# Nanobody design against a CRISPR-associated protein from Bacillota

Target, possibly one domain of the protein: MFVNVSNHPSELWLDKQKECALCYGSIVDVAFPAIHKDYDSNKYDELVELYYERIMGLYPDVVMVQGEFVFTYRLVGKLKASGIRVVSARSERVCQEFKDENNVIHKHSIFEFIDFVDY

Starting nanobody: QVQLQESGGGLVQAGGSLRLSCTVSGRTSGNFILGWFRQAAGKGREFVAAMRWEGGHTYHTDSVKGRFTISKDSAKNTMYLQMNSLKPEDTAVYYCAHRSRGGPPSDEAPWGNWGQGTQVTVSS

Computed backbone of the complex, before any changes:
Amino acid sequence: MFVNVSNHPSELWLDKQKECALCYGSIVDVAFPAIHKDYDSNKYDELVELYYERIMGLYPDVVMVQGEFVFTYRLVGKLKASGIRVVSARSERVCQEFKDENNVIHKHSIFEFIDFVDY
Amino acid sequence: QVQLQESGGGLVQAGGSLRLSCTVSGRTSGNFILGWFRQAAGKGREFVAAMRWEGGHTYHTDSVKGRFTISKDSAKNTMYLQMNSLKPEDTAVYYCAHRSRGGPPSDEAPWGNWGQGTQVTVSS
Repeated sequence: MFVNVSNHPSELWLDKQKECALCYGSIVDVAFPAIHKDYDSNKYDELVELYYERIMGLYPDVVMVQGEFVFTYRLVGKLKASGIRVVSARSERVCQEFKDENNVIHKHSIFEFIDFVDY
Repeated sequence: QVQLQESGGGLVQAGGSLRLSCTVSGRTSGNFILGWFRQAAGKGREFVAAMRWEGGHTYHTDSVKGRFTISKDSAKNTMYLQMNSLKPEDTAVYYCAHRSRGGPPSDEAPWGNWGQGTQVTVSS
């Protein structure tokens, strides 16, 4: 069981990323929560606890967490303390050049999935 | 390979307590899950409780929640099941089991190694 805690649903992932995650079993998406500007430390802890219990109830092998830094840090801490493998997706900016039928050179950047990195 | 040895079963009166032990030997490195199952005479094997060895997170079936507590002693490579407020319906053979993958504990297939079982009998 691979649990995706992010705002990027796994159905929208590139094939390489999906295939890498599927090595850990089925992928379950848990949308990253909206973090309001007025949250204090207690509100962060309440939300983290809610998501922690939800995630543990999915019986995960691996959890990916990507989003707002403070929520992410606190959630990763609880998951790792419970013995869960927690990862982030690593990507590389790749600059590509190609010529069209008119010999015009085009440059653009794409982001390629590399691997999952342990927190 | 992982090997499991249960102990601590026996006869006890209703309302009493008993503590089961499961000692793990062999390849026990890495993050794994240990669990307790039970099988009453003439019935299928059912999940009772489990724990993740790293971090100690626990799972219990509803019928034993609040009465049974799972714990460990890492120095002895031993998992315990403390059974309190025992009822005649708790009478069964109790099995220790080991798995390396996540997923619902009630799914028996991922549990790759099993002990021989220990009898618990609760009299009225």

The target site comprised helical residues Y52, E53, M56, G57, L58, A81 and S82, and loop residues M1, G25, Y59, P60, D61, G83 and I84. Nanobody numbering is sequential along the chain. All structures and changes in binding were predicted, and none was measured.

Initially, the binder's N31 (CDR1) hydrogen-bonded to the backbone of target G83, while binder R52, H57 and Y59 (CDR2) met target P60 and I84, Y52 and M56, and Y59, respectively. Binder residues 102 to 105 (CDR3) lay along target D61 and Y59. Each step edited the template, meaning the best design so far, and was compared with it.

Step 1. R to K at position 52 and Y to H at position 59 were predicted to be harmful. Binder R52 had hydrogen-bonded to the backbone of target P60 and rested against I84, and binder Y59 had lain against target Y59. The variant could not be placed reliably, perhaps because lysine has fewer hydrogen-bond donors and histidine a smaller ring.

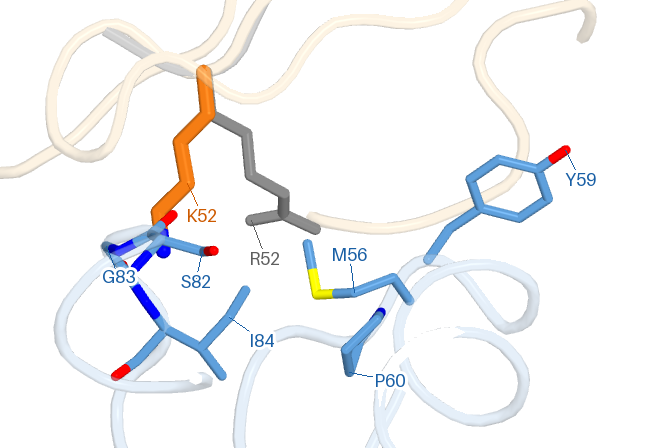
R to K at position 52 near target P60 and I84, overlaid on the template's pose, with the old side chain gray, the new orange and target residues blue. Each close-up shows one of several predicted models, with close polar atoms joined by dashes; the description keeps to bonds found in a majority of the models.

Step 2. E to I at position 54 and H to Y at position 57 were predicted to be helpful. Binder E54 had only grazed target S82 and G83, whereas isoleucine settled against G83. Tyrosine kept histidine's contact with target M56, leaned on Y52 and moved the hydrogen bond from Y52 to E53. Added nonpolar contact and a hydroxyl suited to a carboxylate may both have contributed. This became the template.

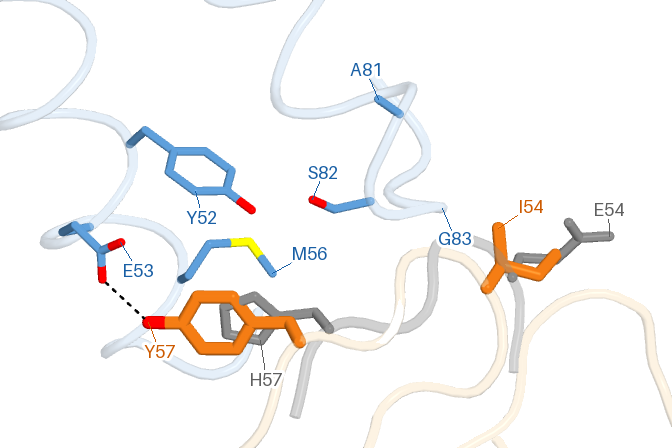
H to Y at position 57 and E to I at position 54, with target Y52, E53, M56 and G83.

Step 3. Three edits, N to K at position 31, I to T at position 54 and Y to N at position 57, were predicted to be very harmful. No dependable binding arrangement emerged. The binder's N31 and I54 had both met target G83, and asparagine at 57 was probably too short to span target Y52, E53 and M56.

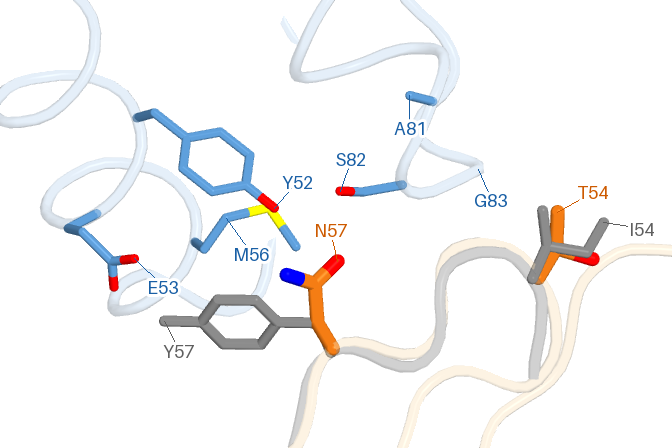
Y to N at position 57 and I to T at position 54, overlaid on the template's pose near target Y52, E53, M56 and G83.

Step 4. Combining N to T at position 31, I to L at position 54 and G to A at position 103 was predicted to be very harmful. The first two altered the side chains against target G83, and the third added a methyl where the binder's backbone bonded to that of target Y59. With the pose uncertain, no single cause stood out.

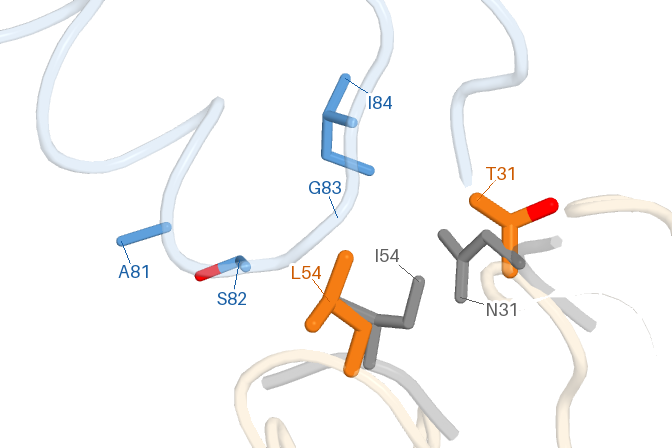
I to L at position 54 and N to T at position 31, beside target S82, G83 and I84.

Step 5. R to M at position 99 with A to S at position 109 was predicted to be very harmful. Neither original CDR3 residue had touched the target consistently, so contacts did not explain why the variant lacked a credible pose.

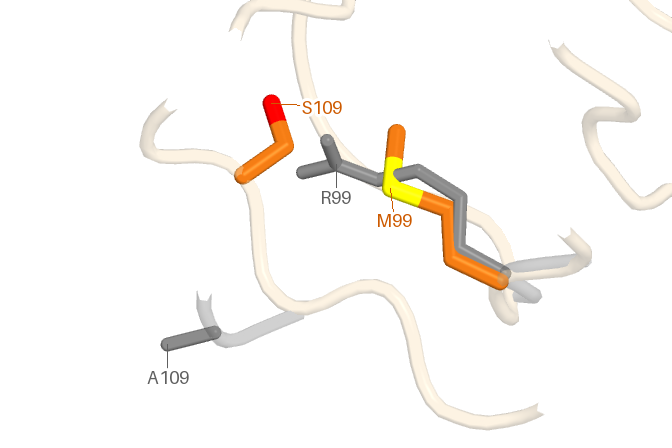
R to M at position 99 and A to S at position 109, overlaid on the template's pose, with no target residue close enough to draw.

Step 6. The edits I to R at position 33, P to F at position 104 and S to T at position 106 were predicted to be very harmful. Only binder P104 had made steady contact, with target Y59. Exchanging its rigid ring for a bulky aromatic may have reshaped CDR3, but the complex was too uncertain to tell.

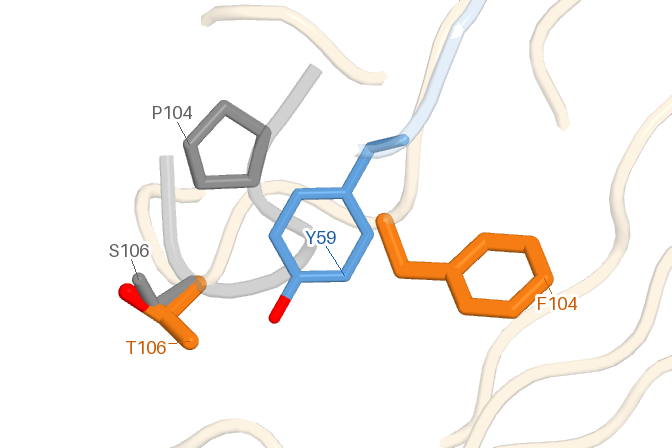
P to F at position 104 and S to T at position 106, overlaid on the template's pose near target Y59.

Step 7. F to Y at position 32, paired with R to M at position 99, was predicted to be very harmful. Neither binder position had held a lasting target contact, leaving the loss of a reliable pose unexplained.

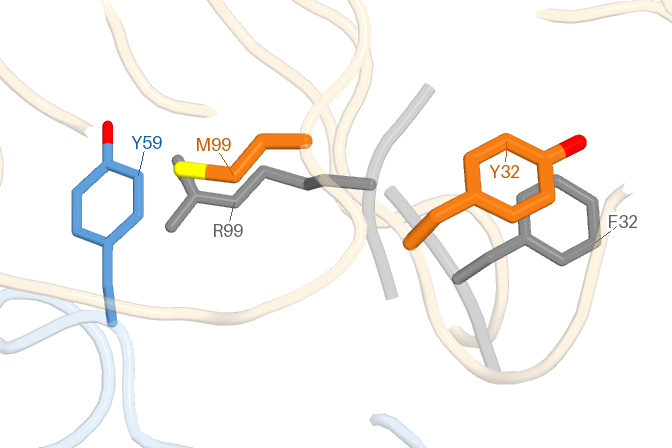
R to M at position 99 and F to Y at position 32, with target Y59.

Step 8. Together, R to M at position 99, P to E at position 105 and P to L at position 110 were predicted to be helpful. Binder M99 now reached target Y59, E105 kept proline's contact with that ring, and L110 stayed off the target. Binder Y59 gained contact with target M56, while G103 lost its backbone bond and P104 its contact, both with target Y59. Methionine suits an aromatic face, but given steps 5 and 7, it may have needed a loop relieved of these prolines. This variant became the template.

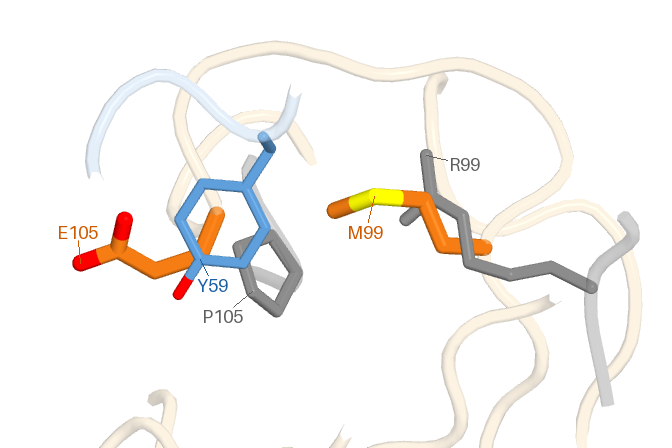
P to E at position 105 and R to M at position 99, beside target Y59.

Step 9. Y to S at position 59, R to K at position 101 and G to L at position 103 were predicted to be very harmful. Binder Y59 had lain against target M56 and Y59 and bonded to the M56 backbone, a reach serine lacks. Binder R101 had rested on target G25, and G103 had skimmed M1, L58 and Y59. No convincing complex remained.

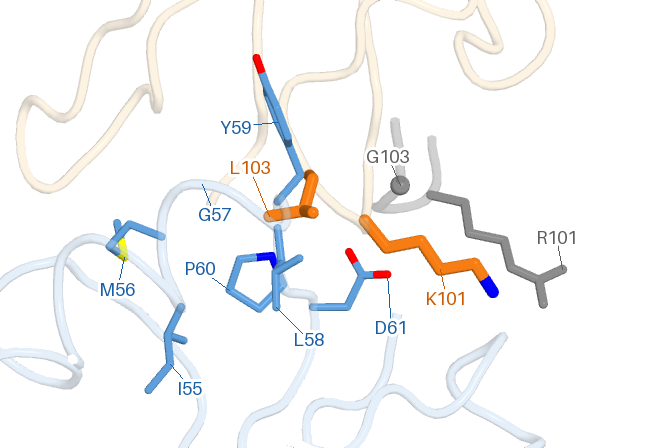
R to K at position 101 and G to L at position 103, overlaid on the template's pose near target L58, Y59 and P60.

Step 10. Making N to K at position 31 and G to I at position 103 was predicted to be very harmful, and left the binder's placement unresolved. Lysine removed the amide that had bonded to target G83, and branched isoleucine may have stiffened or crowded CDR3.

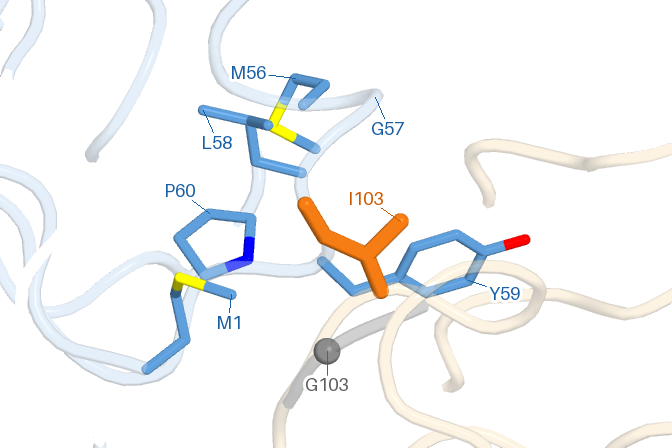
G to I at position 103, overlaid on the template's pose near target M1, L58 and Y59.

Step 11. N to T at position 31 and E to P at position 105 were predicted to be very harmful. Threonine still touched target G83 but lost the hydrogen bond. Proline still met target Y59, and the older contacts of binder G103 and P104 with it returned. Meanwhile binder M99 left target Y59 and binder Y59 left target M56, undoing the gains of step 8.

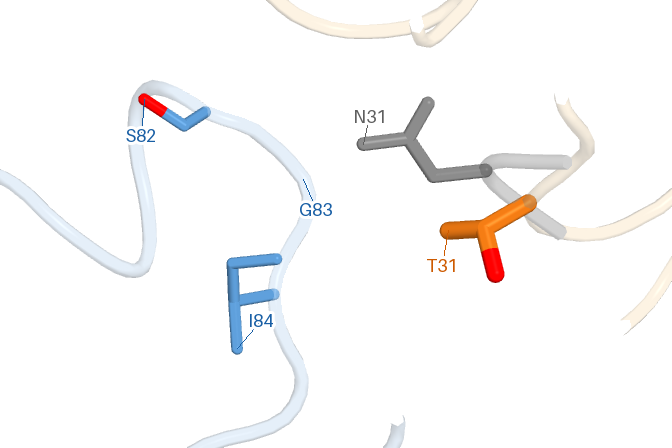
N to T at position 31, beside target S82, G83 and I84.

Step 12. The pair G to L at position 102 and E to S at position 105 was predicted to be very harmful, with no trustworthy pose. Binder G102 had bonded through its backbone to target D61, an approach that leucine might obstruct. Serine also offered target Y59 less surface than glutamate had.

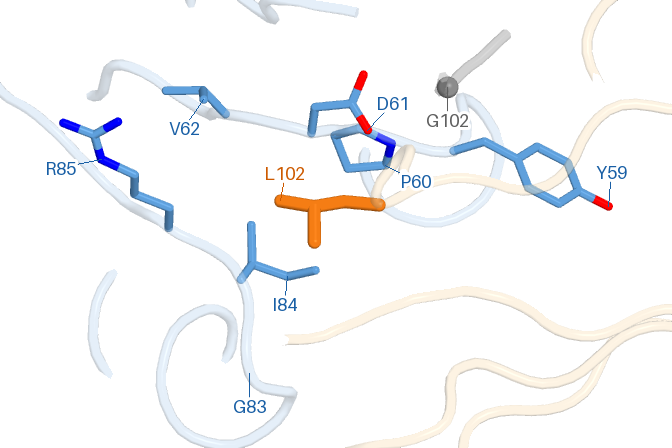
G to L at position 102, overlaid on the template's pose near target P60, D61 and I84.

Step 13. Y to L at position 59 plus G to E at position 102 was predicted to be very harmful. Leucine lacked the ring and hydroxyl that had faced target M56 and Y59, and glutamate put a negative charge where the binder had met acidic target D61. Either could explain the indeterminate pose.

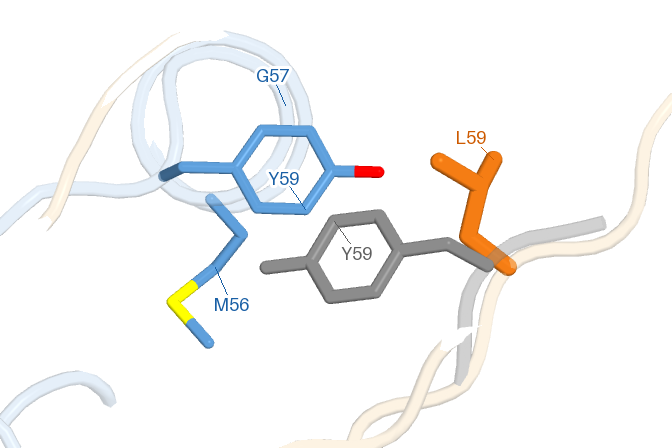
Y to L at position 59, overlaid on the template's pose near target M56, G57 and Y59.

Step 14. R to H at position 52, Y to M at position 57 and G to A at position 102 were predicted to be very harmful. The original residues had hydrogen-bonded to target P60, E53 and D61, respectively. Histidine is shorter, methionine has no hydroxyl and alanine restricts the backbone, so any might have unsettled the complex, which could not be modelled with confidence.

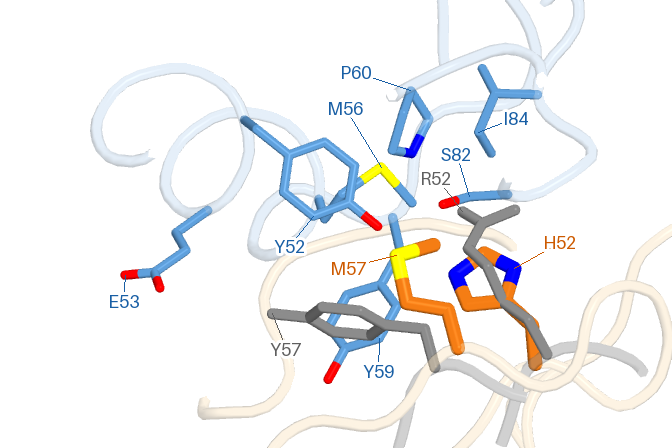
Y to M at position 57 and R to H at position 52, with target Y52, E53, M56, P60 and I84.

Step 15. Y to L at position 59, G to E at position 102 and G to V at position 103 were predicted to be very harmful. This repeated step 13 with added bulk where the binder had brushed target L58 and Y59, and placement was again unreliable.

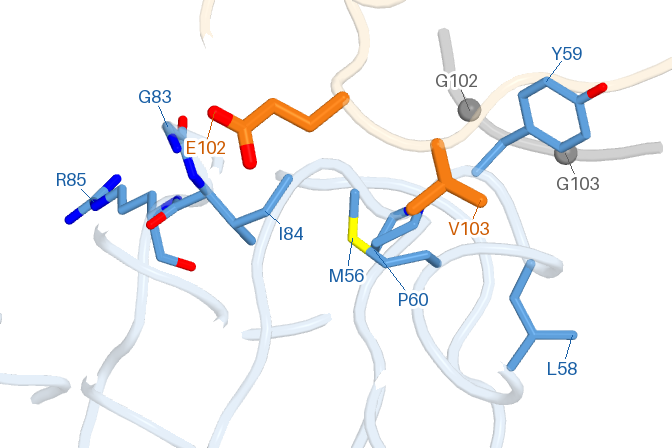
G to E at position 102 and G to V at position 103, overlaid on the template's pose near target L58, Y59 and P60.

Step 16. I to R at position 54 with E to P at position 105 was predicted to be very harmful. Arginine only grazed target G83, much as isoleucine did in this template. Proline kept touching target Y59, but the surrounding contacts reverted as in step 11. That repetition suggested proline at 105 favored the older CDR3 arrangement, though it was never tested alone.

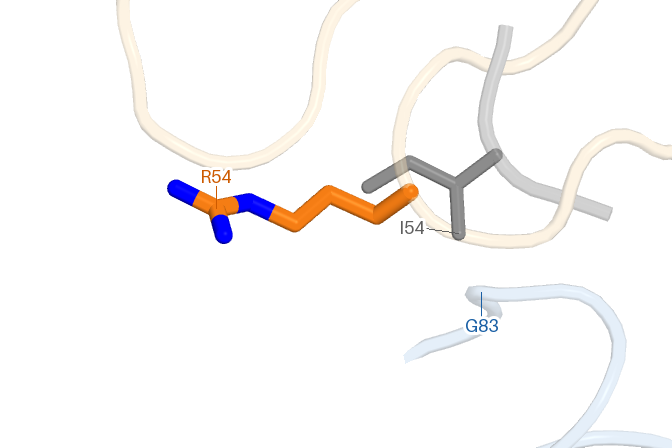
I to R at position 54, beside target G83.

Step 17. Y to H at position 57, M to L at position 99 and G to S at position 112 were predicted to be very harmful. The binder had no well-defined pose. Histidine may have fallen short of target E53, and branched leucine may have fitted target Y59 less well than methionine. Binder G112 had made no steady contact.

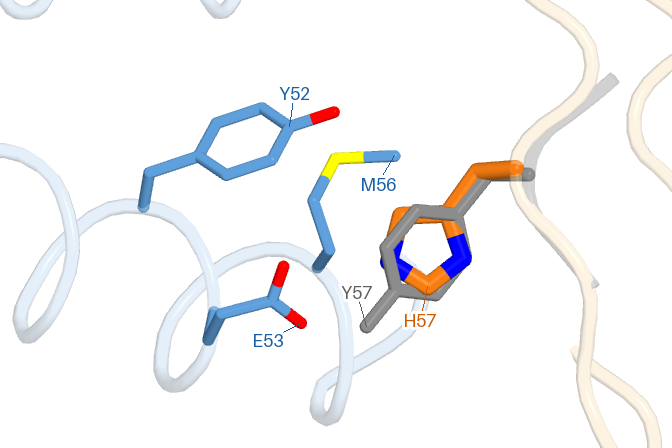
Y to H at position 57, with target Y52, E53 and M56.

Step 18. E to L at position 108 and G to S at position 112 were predicted to be helpful. Neither binder position contacted the target steadily before or after, so any benefit was presumably indirect, perhaps through CDR3 shape. The result also suggested that serine at 112 was not the main problem in step 17. Both edits were kept.

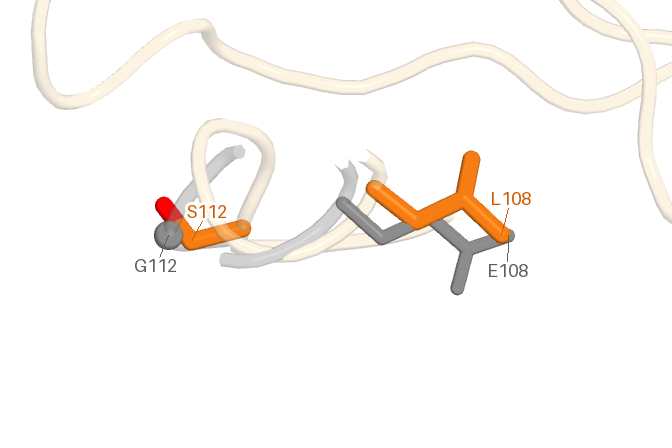
E to L at position 108 and G to S at position 112, with no target residue close enough to draw.

The best design carried the edits of steps 2, 8 and 18. It was predicted to be far better than the start, with moderate confidence in its interface.

Final nanobody: QVQLQESGGGLVQAGGSLRLSCTVSGRTSGNFILGWFRQAAGKGREFVAAMRWIGGYTYHTDSVKGRFTISKDSAKNTMYLQMNSLKPEDTAVYYCAHMSRGGPESDLALWSNWGQGTQVTVSS

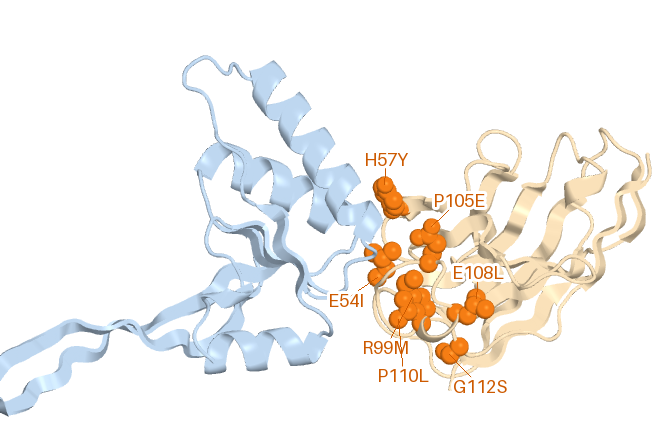
The whole final complex, with the target pale blue, the binder pale orange and side chains differing from the start as orange spheres.

The predictions favored covering target Y52, M56 and Y59 with aromatic and flexible side chains. That meant binder tyrosines at 57 and 59, hydrogen-bonded to target E53 and the M56 backbone, and binder M99 and E105 against target Y59. They also favored an amide at binder 31 and arginine at 52 for the backbone of target G83 and P60, isoleucine at 54 beside G83, R101 against target G25, and glycine at 102 for the approach to D61. Binder L108, L110 and S112 accompanied gains without steady contacts.

The predictions disfavored variants that shrank either tyrosine, replaced N31 or R52, added side chains at 102 or 103, or restored proline at 105 alongside M99. Every step combined edits, so these preferences remain inferences from combinations.